Q: What is the target, and where does the binder sit on it?

A: It is a winged helix-turn-helix domain-containing protein from Methanobrevibacter, possibly just one domain of it. The site is mostly helical, with a cluster of tyrosines, a leucine-rich patch and several charged side chains.

Q: The target sequence is: MVGRKQIHLKQHLSTKEIEDLLNEYNYYYKIYLRLLFIRMIDKGEKLDYVCELLDITIPTGYNWLNAYNEGGFEGLKPKFAGGRPSKLSTEQFLKLKELIEEKVDNGEKLSRKDVHKLIIEEFNVDYSLKRVGEIIRKCGFNYNKAYPFLYKAT

The starting binder, an 89-residue minibinder, is: SKRMFIIGALVLLSHEGKMLRVLERIKDKIDPKDYESAKASLEENIEKIEDLKDNLTEVTPEEIEKLAAAFATSIAQADHLLALIRKAN

Backbone model:
Amino acid sequence: MVGRKQIHLKQHLSTKEIEDLLNEYNYYYKIYLRLLFIRMIDKGEKLDYVCELLDITIPTGYNWLNAYNEGGFEGLKPKFAGGRPSKLSTEQFLKLKELIEEKVDNGEKLSRKDVHKLIIEEFNVDYSLKRVGEIIRKCGFNYNKAYPFLYKAT
Amino acid sequence: SKRMFIIGALVLLSHEGKMLRVLERIKDKIDPKDYESAKASLEENIEKIEDLKDNLTEVTPEEIEKLAAAFATSIAQADHLLALIRKAN
């Protein structure tokens, strides 16, 4: 390592341009794998062997099969742009707030992790735990280190 | 376009690499001659795809045909590797 020249990255692309290229590559690669999967299943190959070839789990294989059967090629596309929402809609936020209020009023002890799971299960939105904390406070609830369960903010 | 050509080459390289890793995983469950033949085929196709990507100056019908041939080879390699997996089980 001694005597090595420092690496300098020329600015041919912006950080955003790099991220856009990576997202595009990842999108097409995911589609390619899913098409190979469907081609092999169509040829009568066993699902477990196809999953081993593609290095995916068997549940993932069934998810792809079901998606194709329900929505064809459109069902196979990764849901980045039109699939998994990046954030809650205003309507979804109001529904989340109502759901949390009902659970807390019924005596359920909800942690931040419980709300994270709830948002994924009900709305298919995957926030970071930091963002979930912000959502909880926006809904009118608090929690802290000493009592890590949701309670109504005054 | 040059952008789409490069993305196609990268997609194909990613899958060739995955097949090589899967082949290594089943190495001890298959005939050594089948292993060496499949490995050599994968490594050869990887080298061809890398050469296409790294030496690309403009996208011509000839370059498109070479990339398409590499995709066809990759699909045949996937069918063959699946057959090896079947024999291993």

How are its mutants judged?

A: Each is compared with the parent sequence, the best design so far. All structures and shifts in binding are computed, with none measured.

Q: The binder's Ile7, in helix 1, rests against the target's Glu24 and Tyr28. What does I7Y do?

A: It is predicted to weaken binding greatly. No reliable binding arrangement emerges, so the new contacts are unknown. The ring may be too large for this spot.

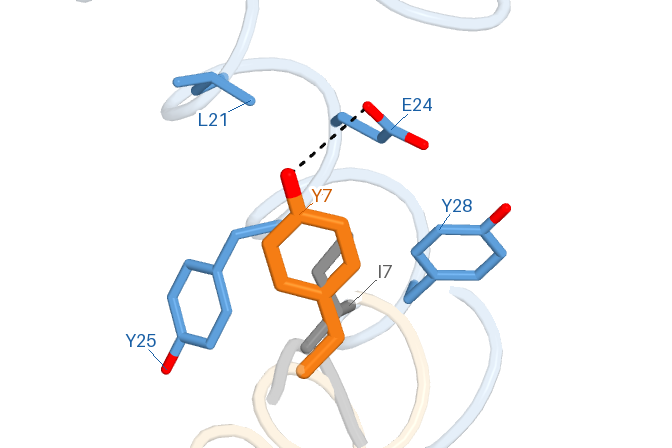
I7Y is shown with the old side chain gray, the new one orange, and target Leu21, Glu24, Tyr25 and Tyr28 blue. The close-ups each come from a single predicted structure, whose polar contacts are dashed; the text counts only contacts that most of the models share.

Q: What about I7V with L10R, where the binder's Leu10, a turn further along, touches target Tyr25?

A: The pair is predicted to be very harmful, and the binder's placement becomes uncertain. Trimming one nonpolar side chain and putting a charge on another may spoil the helix's contact face, though their effects can't be separated.

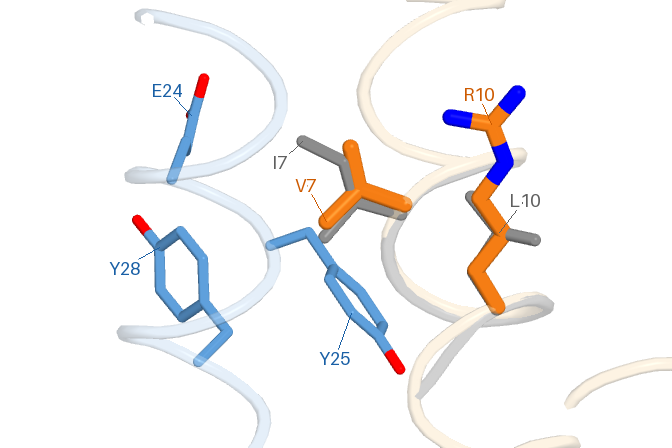
The I7V, L10R mutant is overlaid on the parent's pose beside target Glu24, Tyr25 and Tyr28.

Q: In helix 3, the binder's Phe71 lies against target Tyr32. How does F71Y fare?

A: It is predicted to be harmless but no advance, so it isn't kept. The ring still meets Tyr32, which probably explains the tolerance, although binder His15 loses touch with target Leu33.

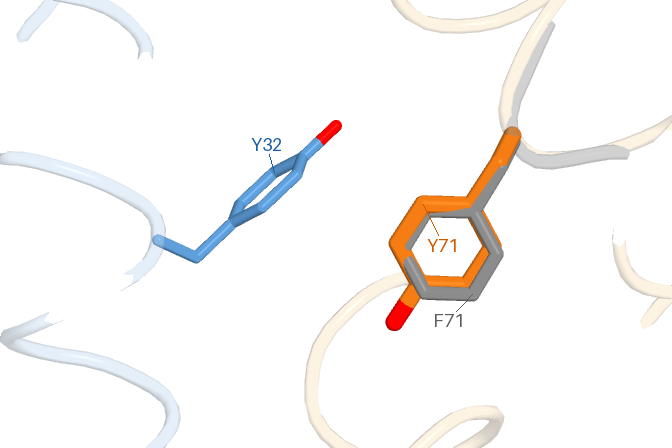
F71Y is shown beside target Tyr32.

Q: The binder's Val11, in helix 1, sits among target Tyr25, Tyr28, Tyr29 and Tyr32. What happens with V11F?

A: This replacement is predicted to weaken binding sharply, leaving no trustworthy model of the complex. Valine nestles between the tyrosines, where a phenyl ring probably lacks room.

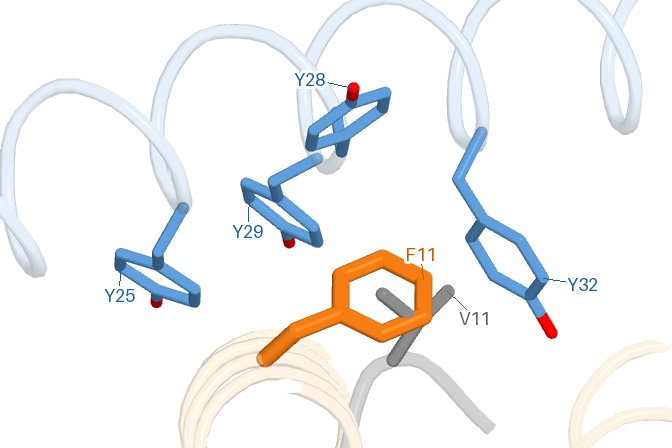
V11F is shown among target Tyr25, Tyr28, Tyr29 and Tyr32.

Q: Binder Ser14 hydrogen-bonds to target Tyr25 and touches both it and Tyr29, while binder Leu81, in helix 3, meets target Leu53. What of I7V, S14E and L81A together?

A: They are predicted to be harmful. Val7 and Glu14 keep their predecessors' contacts, but Ala81 hardly reaches Leu53, and binder His15 parts from target Leu33. Reduced nonpolar contact is a plausible cause, though no replacement is isolated.

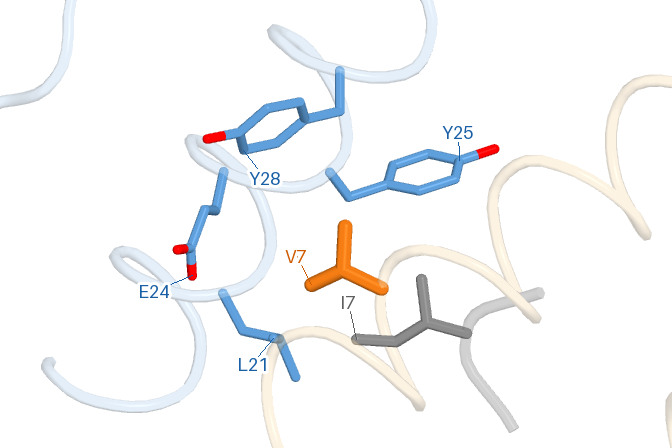
I7V is shown with target Leu21, Glu24, Tyr25 and Tyr28.

Q: Take S14T, M19W and L82V. Binder Met19, in helix 1, has no lasting target contact, while Leu82, in helix 3, touches target Met40, Glu45, Tyr49, Val50 and Leu53.

A: This mutant is predicted to weaken binding. Thr14 keeps the hydrogen bond but no longer packs against target Tyr25. Trp19 reaches target Leu36 and Leu53, while Val82 lets go of Leu53. Binder His15 trades target Leu36 for Tyr29, to which binder Lys18 now hydrogen-bonds. These mixed changes point to no single cause.

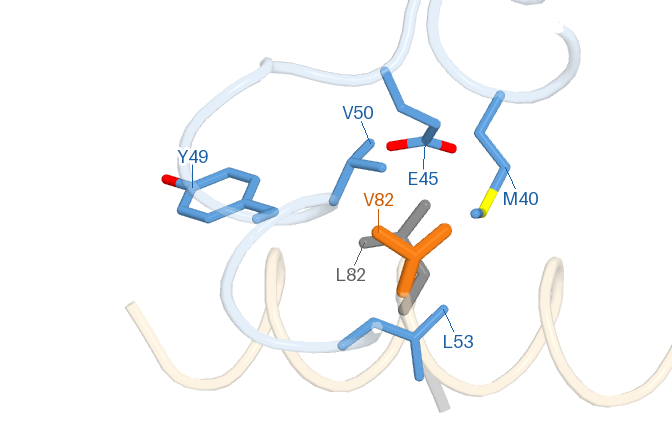
L82V is shown with target Met40, Glu45, Tyr49, Val50 and Leu53.

Q: And S14W alone, replacing that helix 1 serine beside target Tyr25 and Tyr29?

A: It is predicted to be harmful. Trp14 touches only Tyr29, and binder His15 shifts from target Leu33 to Tyr29. Losing the hydrogen bond and close fit at Tyr25 may be the cost of so large a ring.

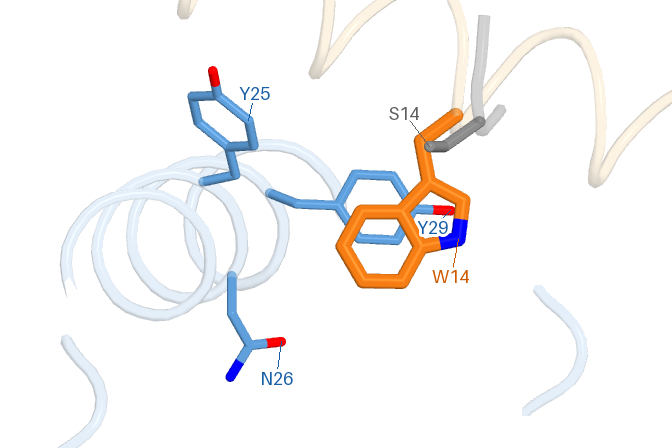
S14W is shown with target Tyr25, Asn26 and Tyr29.

Q: Early in helix 1, binder Met4 touches target Tyr28, and binder Leu10 target Tyr25. What do M4I and L10Y do?

A: Together they are predicted to weaken binding. Tyr10 stays against Tyr25, but Ile4 makes no consistent contact, and binder His15 loses target Leu33. Branched isoleucine may lack methionine's reach, though either replacement could be responsible.

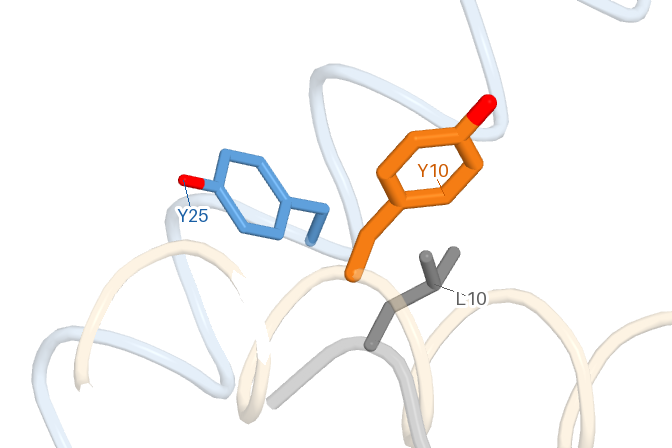
L10Y is shown beside target Tyr25.

Q: Binder Lys18, in helix 1, lies along target Leu33, Leu54 and Asp55 and hydrogen-bonds to Leu54's backbone. What about K18R, with F71L beside target Tyr32?

A: The combination is predicted to be harmful. Arg18 keeps the backbone bond and adds one to target Tyr29, while Leu71 still meets Tyr32. However, both Arg18 and binder His15 lose target Leu33, and that lost packing may outweigh the new bond.

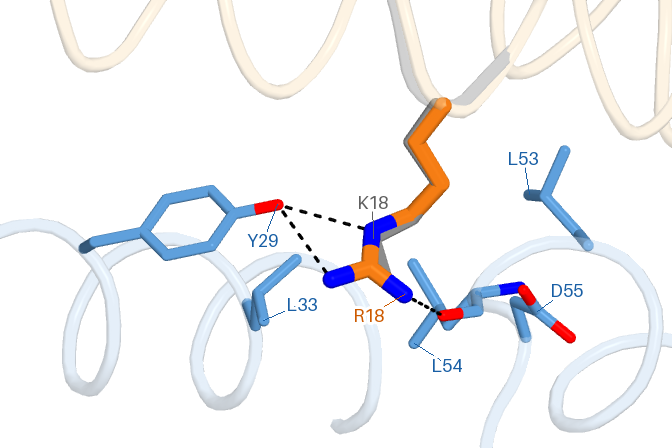
K18R is shown with target Tyr29, Leu33, Leu53, Leu54 and Asp55.

Q: Binder Arg86 forms a salt bridge with target Glu45 and leans on Tyr49, both also touched by binder Leu82. How do F71L, L82F and R86K, all in helix 3, fare?

A: They are predicted to weaken binding severely, and the binder has no dependable position. Phenylalanine may overfill the hollow that holds Leu82, but the other replacements could contribute.

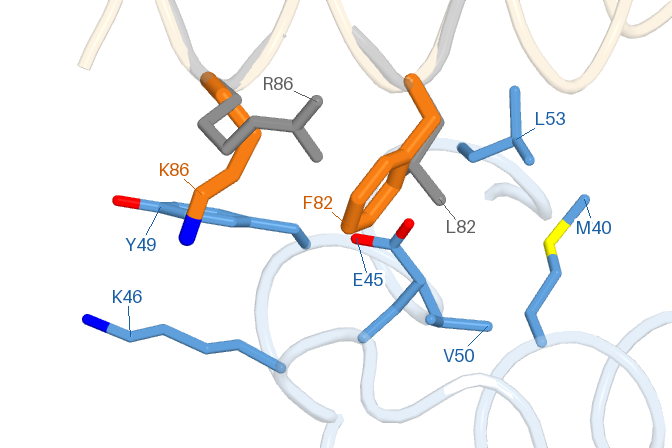
L82F and R86K are overlaid on the parent's pose with target Met40, Glu45, Lys46, Tyr49, Val50 and Leu53.

Q: Binder His15, in helix 1, touches target Tyr32, Leu33 and Leu36. What does H15V do?

A: It is predicted to strengthen binding, and this mutant becomes the parent sequence. Val15 sits against target Tyr29 and Tyr32. A compact nonpolar side chain probably suits these surroundings better than histidine, whose polar nitrogens are costly to bury without partners.

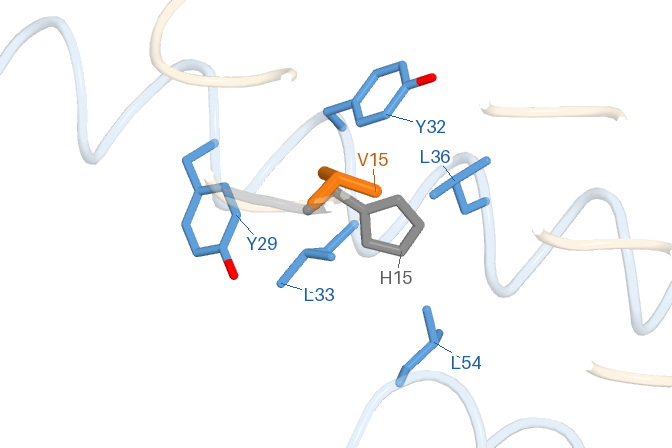
H15V is shown with target Tyr29, Tyr32, Leu33, Leu36 and Leu54.

Q: Binder Ser74, in helix 3, has no stable target contact. What about S74N with L82V, which shortens the leucine lying between target Met40 and Leu53?

A: The pair is predicted to be helpful, and both carry forward. Asn74 rests on target Tyr32 and hydrogen-bonds to it, while Val82 keeps leucine's partners except Leu53. Binder Leu12 gains target Tyr32, and binder Ile75 gains target Arg39. Binder Ile7 loses target Tyr28, and binder Asp79 loses a salt bridge to target Lys43. The added hold on Tyr32 may explain the gain, but neither replacement appears alone.

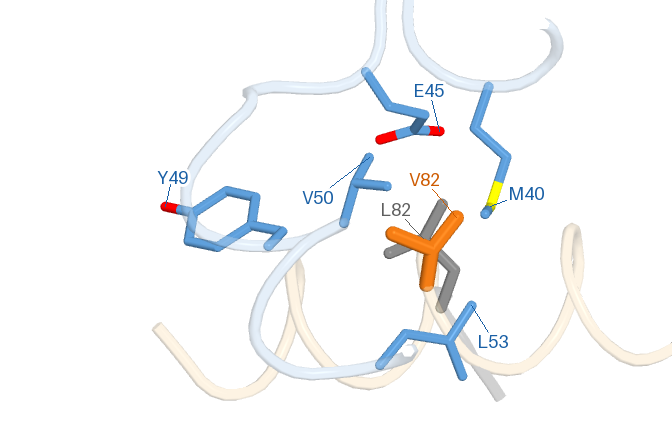
L82V is shown amid target Met40, Glu45, Tyr49, Val50 and Leu53.

Q: Late in helix 1, binder Arg25 forms a salt bridge with target Asp55, while binder Lys29 has no regular partner on the target. What follows from R25N and K29Y?

A: They are predicted to weaken binding and are dropped. Neither new residue holds a target contact, so losing the charge pair is the likely reason.

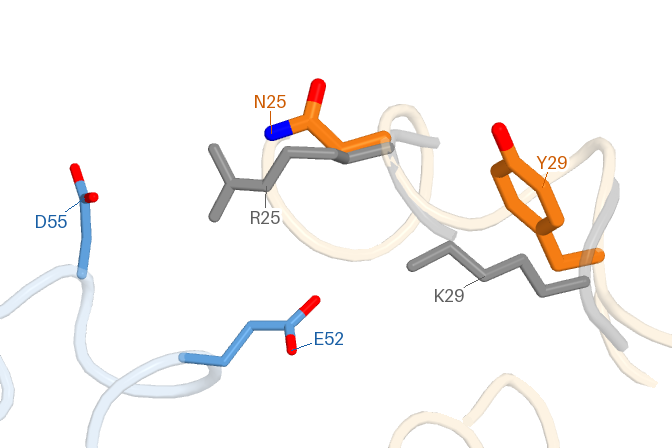
R25N and K29Y are shown with target Glu52 and Asp55.

Q: Binder Arg3, in helix 1, touches target Leu21 and forms a salt bridge with Glu24. Binder Val22 and Leu81 both meet target Leu53. What of R3V, V22A and L81F?

A: This mutant is predicted to be about neutral, so the parent sequence stays. Val3 only grazes Leu21 and cannot pair with Glu24, and binder Arg25 loses its bridge to target Asp55. Ala22 and Phe81 retain Leu53. Binder Met19, Ala78 and Asp79 gain target Leu53, Met40 and Lys43 respectively, perhaps offsetting the lost bridges.

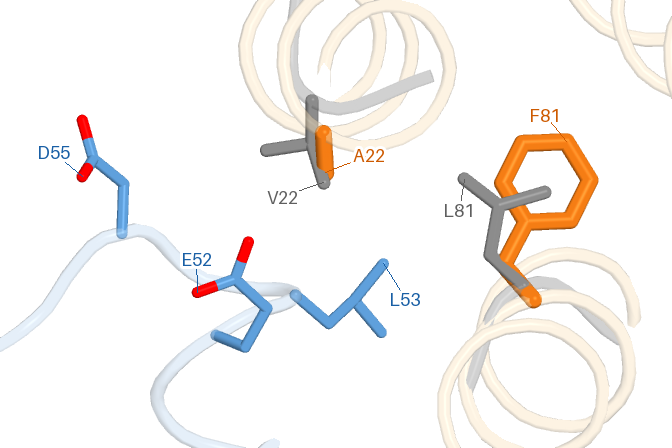
V22A and L81F are shown with target Glu52, Leu53 and Asp55.

Q: In helix 1, binder Gly8 has no persistent contact, Met19 just brushes target Leu36 and Leu53, and binder Val22 touches that same Leu53. How do G8L, M19W and V22A fare?

A: They are predicted to strengthen binding, and all enter the parent sequence. Leu8 meets target Tyr28, Trp19 covers target Leu36, Leu53 and Leu54, and Ala22 keeps Leu53. Binder Val15 gains target Leu33, and binder Arg25 switches its salt bridge from target Asp55 to Glu52. Burying more nonpolar surface probably helps. M19W also appears in an earlier mutant predicted to be harmful, so its value may depend on its neighbours.

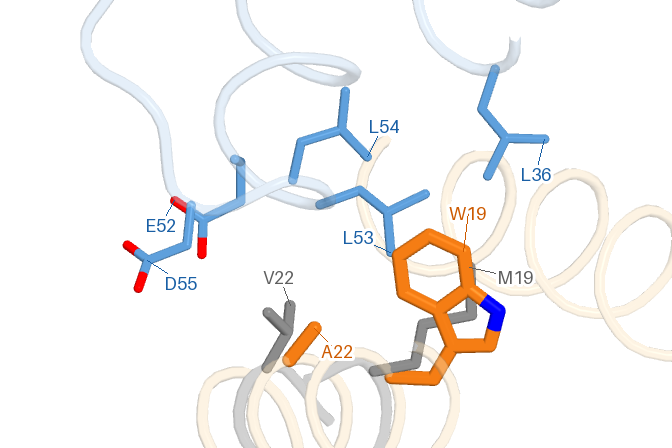
M19W and V22A are shown with target Leu36, Glu52, Leu53, Leu54 and Asp55.

Q: Binder Arg3 pairs with target Glu24, binder Val15 touches target Tyr29, Tyr32 and Leu33, and binder Asp79, in helix 3, pairs with target Arg39. What about R3Q, V15L and D79S?

A: The set is predicted to be very harmful and isn't kept. Gln3 still touches target Leu21 and hydrogen-bonds to Glu24, Leu15 loses Leu33, and Ser79 scarcely reaches Arg39. Binder Val82 gains target Leu53, but binder Leu12 and Asn74 both leave Tyr32. The larger leucine may push them away, and the missing salt bridges may add to the cost.

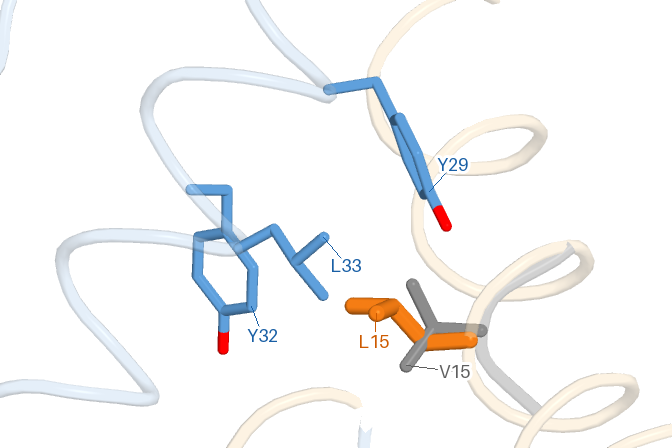
V15L is shown with target Tyr29, Tyr32 and Leu33.

Q: Which design comes out best overall?

A: The one carrying G8L, H15V, M19W, V22A, S74N and L82V. Together these are predicted to strengthen binding greatly over the start, and the interface is modelled with confidence.

Its sequence is: SKRMFIILALVLLSVEGKWLRALERIKDKIDPKDYESAKASLEENIEKIEDLKDNLTEVTPEEIEKLAAAFATNIAQADHLVALIRKAN

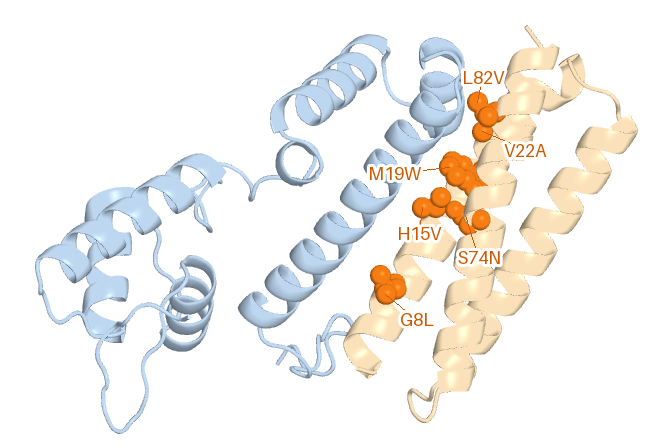
The whole final complex is shown with the target pale blue, the binder pale orange, and side chains that differ from the start as orange spheres.

Q: What does this target want from a binder?

A: At the target's tyrosine cluster, the predictions favor compact nonpolar side chains on helix 1, namely Ile7, Val11 and Val15, with small Ser14 hydrogen-bonding to target Tyr25. Binder Phe71 and Asn74 hold target Tyr32, and tyrosine also serves at position 71. Added bulk appears welcome where the binder has room, as with Leu8 against target Tyr28 and Trp19 over the leucine patch, though these and Asn74 are supported only in combinations.

The predictions also favor keeping binder Lys18 on the backbone of target Leu54, a modest aliphatic residue at binder position 82, and nonpolar cover for target Leu53 from binder positions 22, 81 and 85. Around these, binder Arg25, Asp79 and Arg86 complement the target's charges.

They disfavor large aromatic rings at binder positions 7, 11 and 14. Less certainly, since the evidence comes from combined replacements, they also argue against arginine at 10, leucine at 15, phenylalanine at 82, and removing the charge at 25 or 79.